Scientist: The target is a 4-phosphopantetheinyl transferase from Tetrasphaera, possibly just one domain of it: MRIVVLGATPQGSGVALVRDALASPVARVTRLCPRCGSSRHGPVIATGVTPRHWVSVSHSPQATVVVLDTAGPVGVDIEPLDRADAAVLGQWTATEAALKATGRGLADDPDSVRLLEGDWAGDCLLEVPGPATPYRVRVTRVDVAGHAARVAQLIPALGAGRHTPRSG

The starting binder is a nanobody: QVQLVESGGGLVQAEGSLRLSCLVSGDDISNYPAGWYRQAPGKQREFVARISSSGKTRYADSVRGRFTISKDNSKKTLYLQMGSLQPEDTAVYYCRLGTTPDYWGQGTQVTVSS

Predicted structure:
Amino acid sequence: MRIVVLGATPQGSGVALVRDALASPVARVTRLCPRCGSSRHGPVIATGVTPRHWVSVSHSPQATVVVLDTAGPVGVDIEPLDRADAAVLGQWTATEAALKATGRGLADDPDSVRLLEGDWAGDCLLEVPGPATPYRVRVTRVDVAGHAARVAQLIPALGAGRHTPRSG
Amino acid sequence: QVQLVESGGGLVQAEGSLRLSCLVSGDDISNYPAGWYRQAPGKQREFVARISSSGKTRYADSVRGRFTISKDNSKKTLYLQMGSLQPEDTAVYYCRLGTTPDYWGQGTQVTVSS
């Protein structure tokens, strides 16, 4: 996982920022709305690069965070700590990051995200509703001056890569 | 004491528009992420739209493209502009501030006739 922390960036700069961070002449970076297929809105995606990269971008007026990973889907969210309680914004940013990592409209409701381990002020394991089984999402705190900031990583389904066959 | 009062609901014909308002007293709306929820008779309350403290928005799939959430910090007011209304949008609409803790309004009825 790569985390790039920047100062203020122009609105709509996410495509350019991801393209710069990938630094690959073959990468294609665009927006793609999962609902309508438009490139004029929706999350930033990167294709044409091997290994595959999952990306997420979050802006505030004073900072931008770009996250890239090759292990699976990711999400990031940042919010300024100017007036809101850090605990309120910790929960908000963790929830938003997790919903972005799952990429699902069905999991848009923040009340549907459950805390399994840890706490909202720090690193945690979250459960997000899925179509067949819940997603598990690991959320870590990111140090961004004057912000609540969280990165989410979607955890592969249970049993994958952990199980070794028993020998007699 | 934070209080939220919704207004702007009513009866409207299908394909019509309404603008809901949520006036916040007792604190500054800029201190909170905020959202709109709705509850139709016999159904669970469902998410409609939310806006972060920095102004980033998210919408339920059922309303995206038809509804717009916004806020005016100077007026301490959260808004929901609803367009292309359909009978299935009939519900009591609630505004919410915060997460934990959070604050809720008492709701405003929206009824969309066919």

How does it sit?

Colleague: All structures and binding effects here are computed, with no experimental test behind them. Numbering runs sequentially along each chain, without an antibody scheme. The binder's CDR1 lies against the target's Arg83, Val88 and Trp92. CDR2 gathers around the target's Glu79, on a strand, and reaches Trp92 and Glu96, on a helix. CDR3 meets the target's Val88, Gln91 and Asp111, while the framework touches its Arg35 and the stretch from Asp108 to Pro110.

Scientist: What happens with tyrosine in place of the binder's Asn31?

Colleague: Predicted binding is essentially unchanged. This CDR1 asparagine rests against the target's Arg83, and tyrosine does the same, so the larger ring seems to add little. The starting design stays.

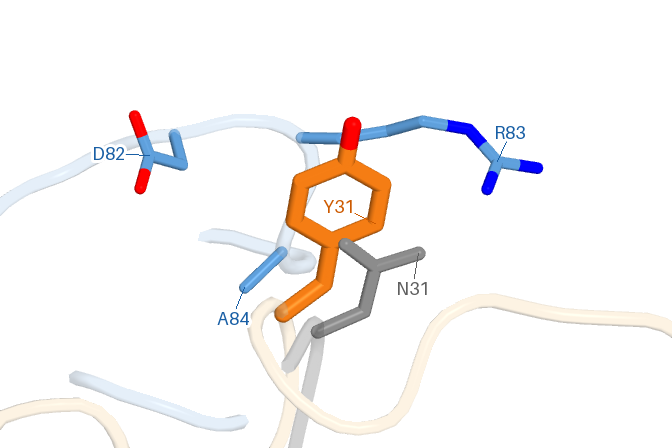
Tyrosine in place of Asn31 near the target's Asp82, Arg83 and Ala84, with the old side chain gray, the new one orange and target residues blue. Here and below, any dashes link polar atoms that lie close in one sampled model; the description keeps to bonds found in a majority of the models.

Scientist: And glutamate in place of Thr99 together with threonine in place of Pro101, both in CDR3?

Colleague: The pair is predicted to destabilize the complex greatly. Thr99 hydrogen-bonds to the backbone of the target's Val88 and nestles against Val88 and Gln91, while Pro101 only grazes Val88. The candidate cannot be placed reliably. A charge beside valine or a loop loosened by losing proline could be responsible, but the swaps cannot be judged separately.

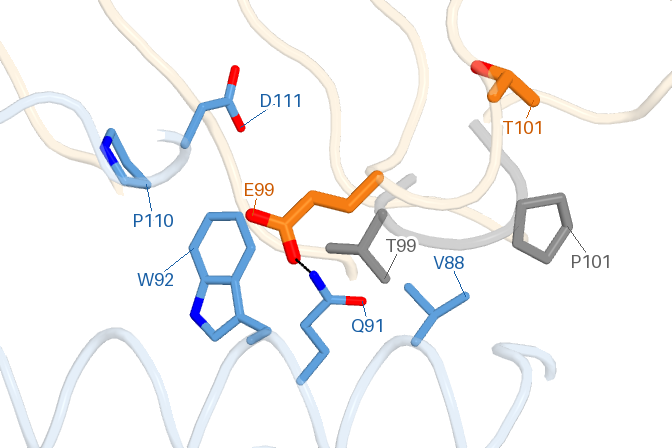
Glutamate in place of Thr99 and threonine in place of Pro101, with the target's Val88, Gln91, Trp92, Pro110 and Asp111.

Scientist: What about aspartate in place of Ser54 in CDR2?

Colleague: Predicted binding is much weaker. Ser54 hydrogen-bonds to the target's Glu79 through both side chain and backbone, and touches Pro80. Aspartate touches the target's Pro61 and Pro80 but loses those bonds, bringing a negative charge close to Glu79. Repulsion replacing hydrogen bonding is the likely cost. The binder's Thr99 also stops resting against Val88.

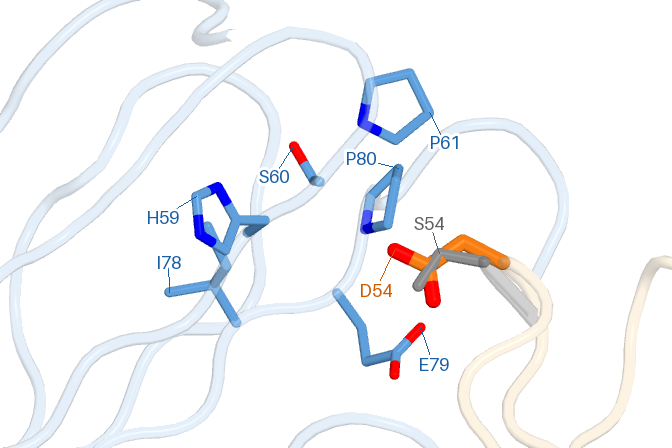
Aspartate in place of Ser54, with target residues including Pro61, Glu79 and Pro80.

Scientist: How does tyrosine in place of Lys56 fare?

Colleague: It sharply reduces predicted binding. This CDR2 lysine forms a salt bridge with the target's Glu79 and hydrogen-bonds to the backbone of His59 and Ile78. With tyrosine, the binder's position becomes uncertain. A bulky ring may fit poorly in that polar spot.

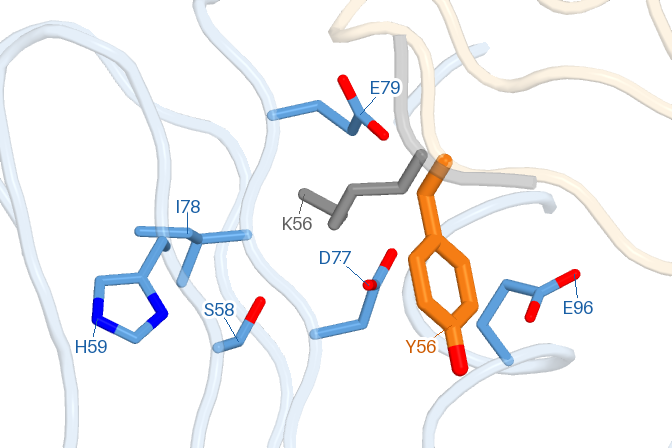
Tyrosine in place of Lys56, with target residues including His59, Asp77, Ile78 and Glu79.

Scientist: And arginine in place of Lys56?

Colleague: Predicted binding is again far weaker. No dependable arrangement emerges to compare with lysine's bonds to the target's strands. Arginine keeps the positive charge, so charge alone is not enough, and its broader tip may be hard to accommodate.

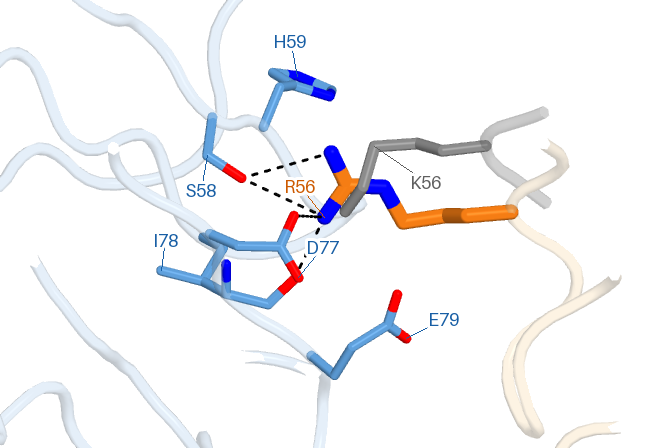
Arginine in place of Lys56, with the target's Ser58, His59, Asp77, Ile78 and Glu79.

Scientist: What does isoleucine in place of the binder's Arg96 do?

Colleague: It is predicted to destabilize the complex severely. Arg96, at the base of CDR3, makes a salt bridge with the target's Asp111. A short hydrocarbon side chain cannot do that, which may be why the modelled binder finds no settled position.

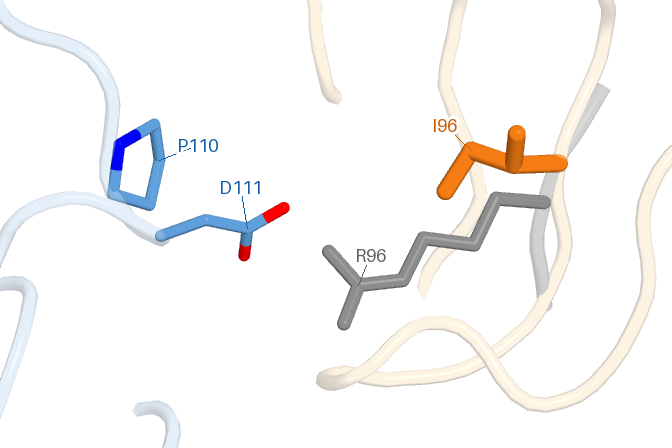
Isoleucine in place of Arg96, with the target's Pro110 and Asp111.

Scientist: And histidine in place of Arg96?

Colleague: Predicted binding is reduced. The bridge to the target's Asp111 disappears, and histidine keeps no lasting hold on the target, although the backbone of the binder's Thr100 gains a hydrogen bond to Gln91. Histidine is shorter and usually neutral, so both swaps suggest this position needs arginine's reach and charge.

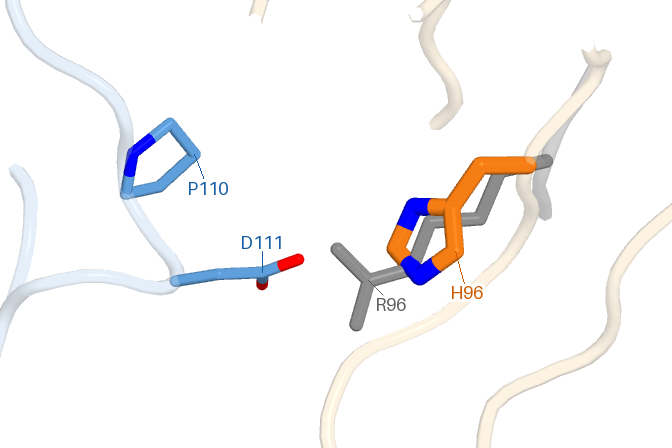
Histidine in place of Arg96, with the target's Pro110 and Asp111.

Scientist: What about valine in place of the binder's Tyr59?

Colleague: Predicted binding stays about the same. Either side chain at this CDR2 position only brushes the target's Asp108, so there is apparently little to gain or lose. The starting design remains the best design so far.

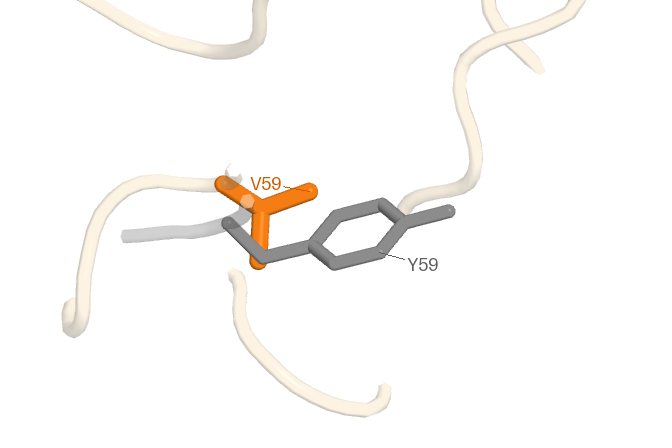
Valine in place of Tyr59, with no target residue close enough to draw.

Scientist: And valine in place of Pro33 in CDR1?

Colleague: That candidate has weaker predicted binding. Proline sits against the target's Val88 and Trp92. Valine keeps only Trp92, and the binder's Thr99 also loses its packing with Val88. Both side chains are nonpolar, so proline's shape or rigidity probably matters on this patch.

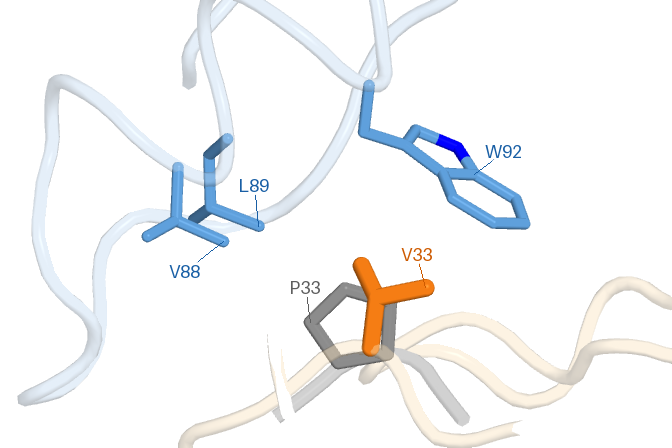
Valine in place of Pro33, with the target's Val88, Leu89 and Trp92.

Scientist: What happens with leucine in place of Ile29, also in CDR1?

Colleague: The swap is predicted to stabilize the complex. Neither residue touches the target consistently, so the contacts do not explain it, though leucine might settle the loop differently. Leu29 is carried forward in the best design so far.

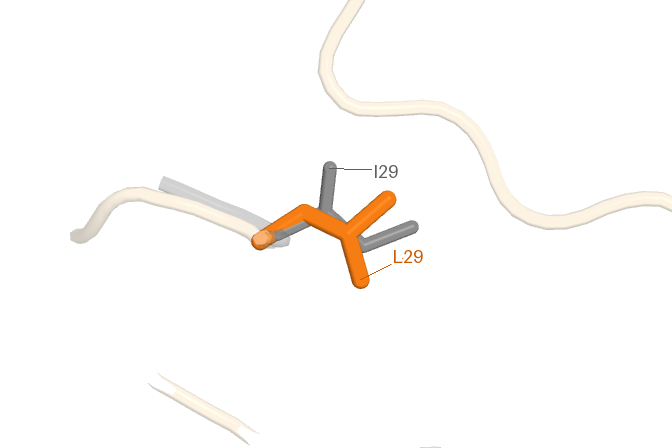
Leucine in place of Ile29, with no target residue close enough to draw.

Scientist: With Leu29 present, what does tyrosine in place of Asn31 do?

Colleague: Predicted binding is now reduced. Asparagine simply leans on the target's Arg83, whereas tyrosine also hydrogen-bonds to it and reaches Ala84. Elsewhere, however, the binder's Lys56 loses a hydrogen bond to the target's Ser58 and a salt bridge with Asp77, and the binder's Thr99 loses its packing with Val88. Those losses may outweigh the local gain. A swap that is neutral in one design can be costly in another.

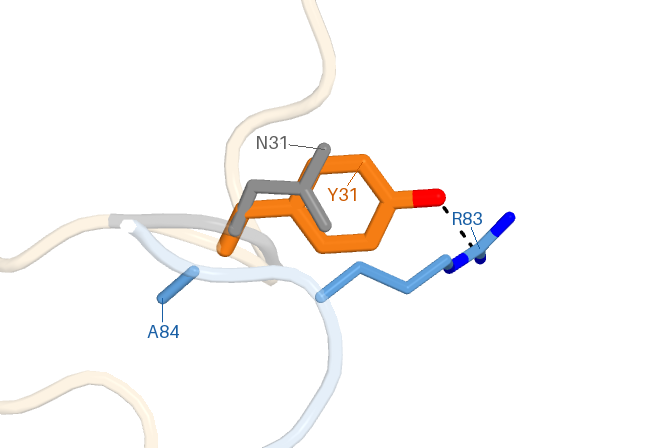
Tyrosine in place of Asn31, with the target's Arg83 and Ala84.

Scientist: And arginine in place of Lys56 in the Leu29 design?

Colleague: Predicted binding is much weaker. Arginine reproduces lysine's salt bridges with the target's Asp77 and Glu79, along with its hydrogen bonds to Ser58 and the backbone of His59 and Ile78. The contacts therefore leave the drop unexplained.

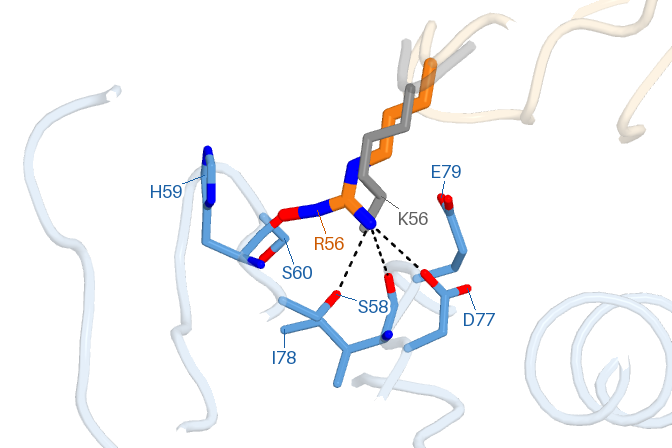
Arginine in place of Lys56, with target residues including Ser58, His59, Asp77, Ile78 and Glu79.

Scientist: What about serine in place of Lys56 together with phenylalanine in place of Gly98?

Colleague: Together they improve predicted binding. Serine gives up all of lysine's bonds to the target. In CDR3, where glycine only skims the target's Val88, phenylalanine lies against Trp92 and Pro110. The binder also loses Pro33's contact with Val88, Arg50's packing with Glu96 and Thr99's hydrogen bond to the Val88 backbone.

Covering a nonpolar patch with an aromatic ring could compensate, and position 56 may tolerate a small residue better than a bulky one, but neither swap is examined alone. Both join Leu29 in the best design so far.

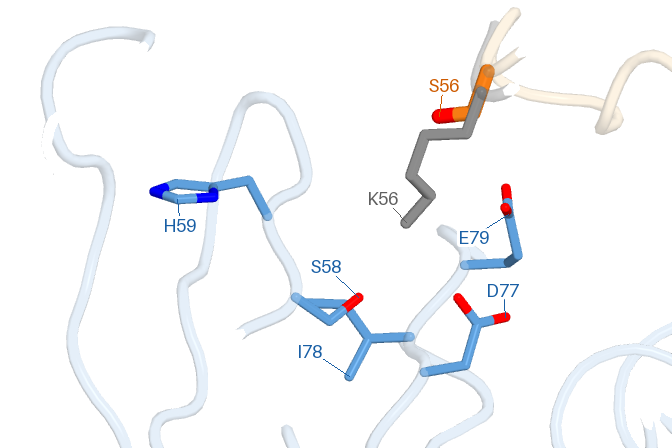
Serine in place of Lys56, with the target's Ser58, His59, Asp77, Ile78 and Glu79.

Scientist: How does asparagine in place of Ser52 in CDR2 fare?

Colleague: It is predicted to destabilize the complex substantially. Serine hydrogen-bonds to the target's Glu79 and touches Trp92. Asparagine keeps both interactions and also presses against Glu79, but the backbone of the binder's Ser54 loses its bond to that glutamate. The extra bulk may disturb the loop's fit.

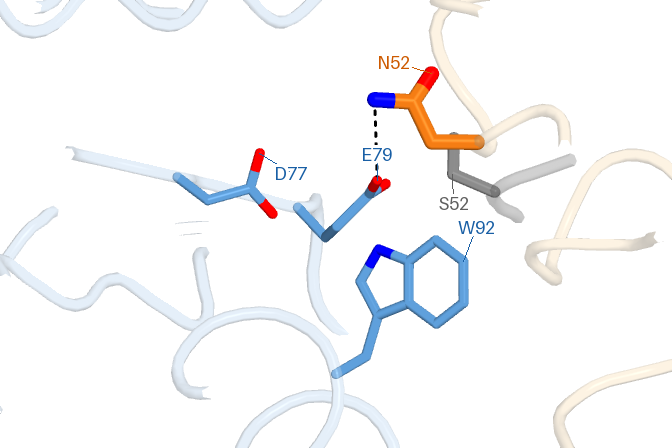
Asparagine in place of Ser52, with the target's Asp77, Glu79 and Trp92.

Scientist: And aspartate in place of Ser53, next door?

Colleague: Predicted binding is stronger. Serine's hydrogen bond to the target's Glu79 goes, and aspartate makes only glancing contact there. The binder's Ser30 now rests against Arg83 and its Ser52 against Glu79, while its Asn31 and Phe47 lose their packing with Arg83 and Asp108, respectively.

These mixed shifts give no clear cause. Unlike aspartate at 54, this one seems to keep its charge clear of Glu79, which may explain why it is tolerated. Asp53 is added to the best design so far.

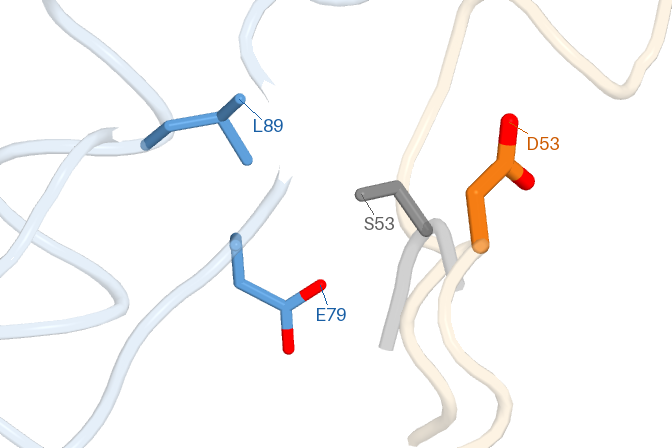
Aspartate in place of Ser53, with the target's Glu79 and Leu89.

Scientist: What does leucine in place of the binder's Arg58 do?

Colleague: Predicted binding is greatly reduced. This CDR2 arginine forms salt bridges with the target's Glu96 and Asp108 and lies along Leu99 and Pro110. Leucine retains only Pro110. The binder's Thr100 gains a hydrogen bond to Asp85, but Ser30 and Ser52 lose their new packing. A long, positive side chain seems well suited to spanning those acids.

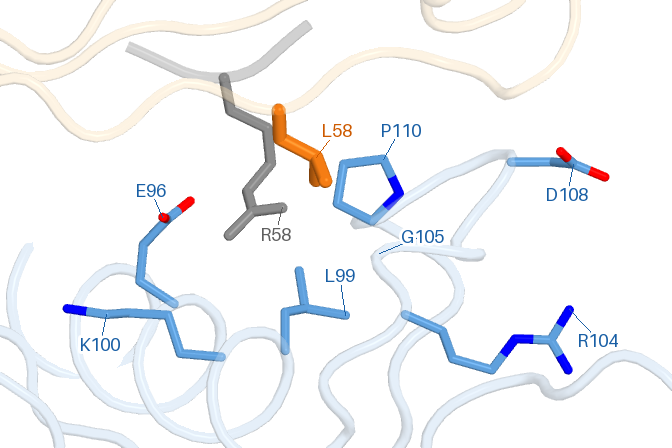
Leucine in place of Arg58, with target residues including Glu96, Leu99, Asp108 and Pro110.

Scientist: And tyrosine in place of Ser52?

Colleague: Predicted binding is far weaker. Serine tucks against the target's Glu79 and Trp92, hydrogen-bonding to the former, whereas the tyrosine candidate has no trustworthy placement. Taken with asparagine, this suggests there is little spare room here.

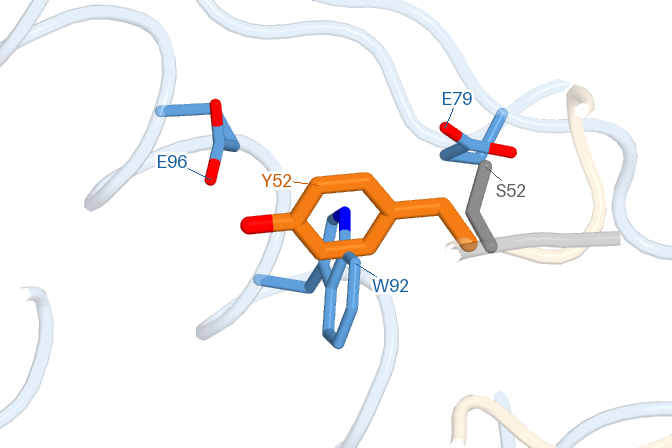
Tyrosine in place of Ser52, laid onto the earlier design's pose, with the target's Glu79, Trp92 and Glu96.

Scientist: Which design comes out best overall?

Colleague: The one carrying Leu29, Asp53, Ser56 and Phe98. Its predicted binding is much stronger than the starting design's, and its interface is modelled with confidence. Its sequence is: QVQLVESGGGLVQAEGSLRLSCLVSGDDLSNYPAGWYRQAPGKQREFVARISDSGSTRYADSVRGRFTISKDNSKKTLYLQMGSLQPEDTAVYYCRLFTTPDYWGQGTQVTVSS

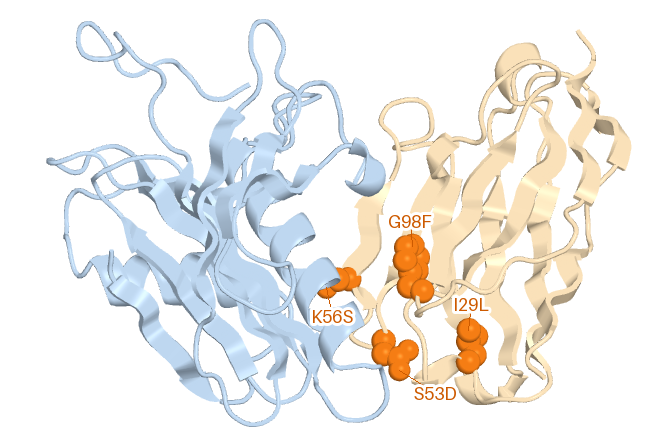
The whole final complex, with the target pale blue, the binder pale orange and side chains that differ from the start as orange spheres.

Scientist: So what does this target want from a binder?

Colleague: The predictions favor long, positive side chains facing its acids: the binder's Arg58 for Glu96 and Asp108, and Arg96 for Asp111. The binder's Arg50 also pairs with Glu96, though it is never varied. The target's Glu79 suits small hydrogen-bond donors, the binder's Ser52 and Ser54. The nonpolar patch around the target's Val88 and Trp92 suits the binder's Pro33 and apparently Phe98, whose benefit cannot be separated from Ser56's. At the edges, the binder's Asp28 and Asp61 pair with the target's Arg83 and Arg35, respectively, while Leu29 and Asp53 help for less obvious reasons.

The predictions argue against enlarging the binder's residues 52 or 56, putting a negative charge at 54, removing the arginines at 58 or 96, or combining Glu99 with Thr101. They also warn that a swap can keep or add local contacts and still weaken the modelled complex.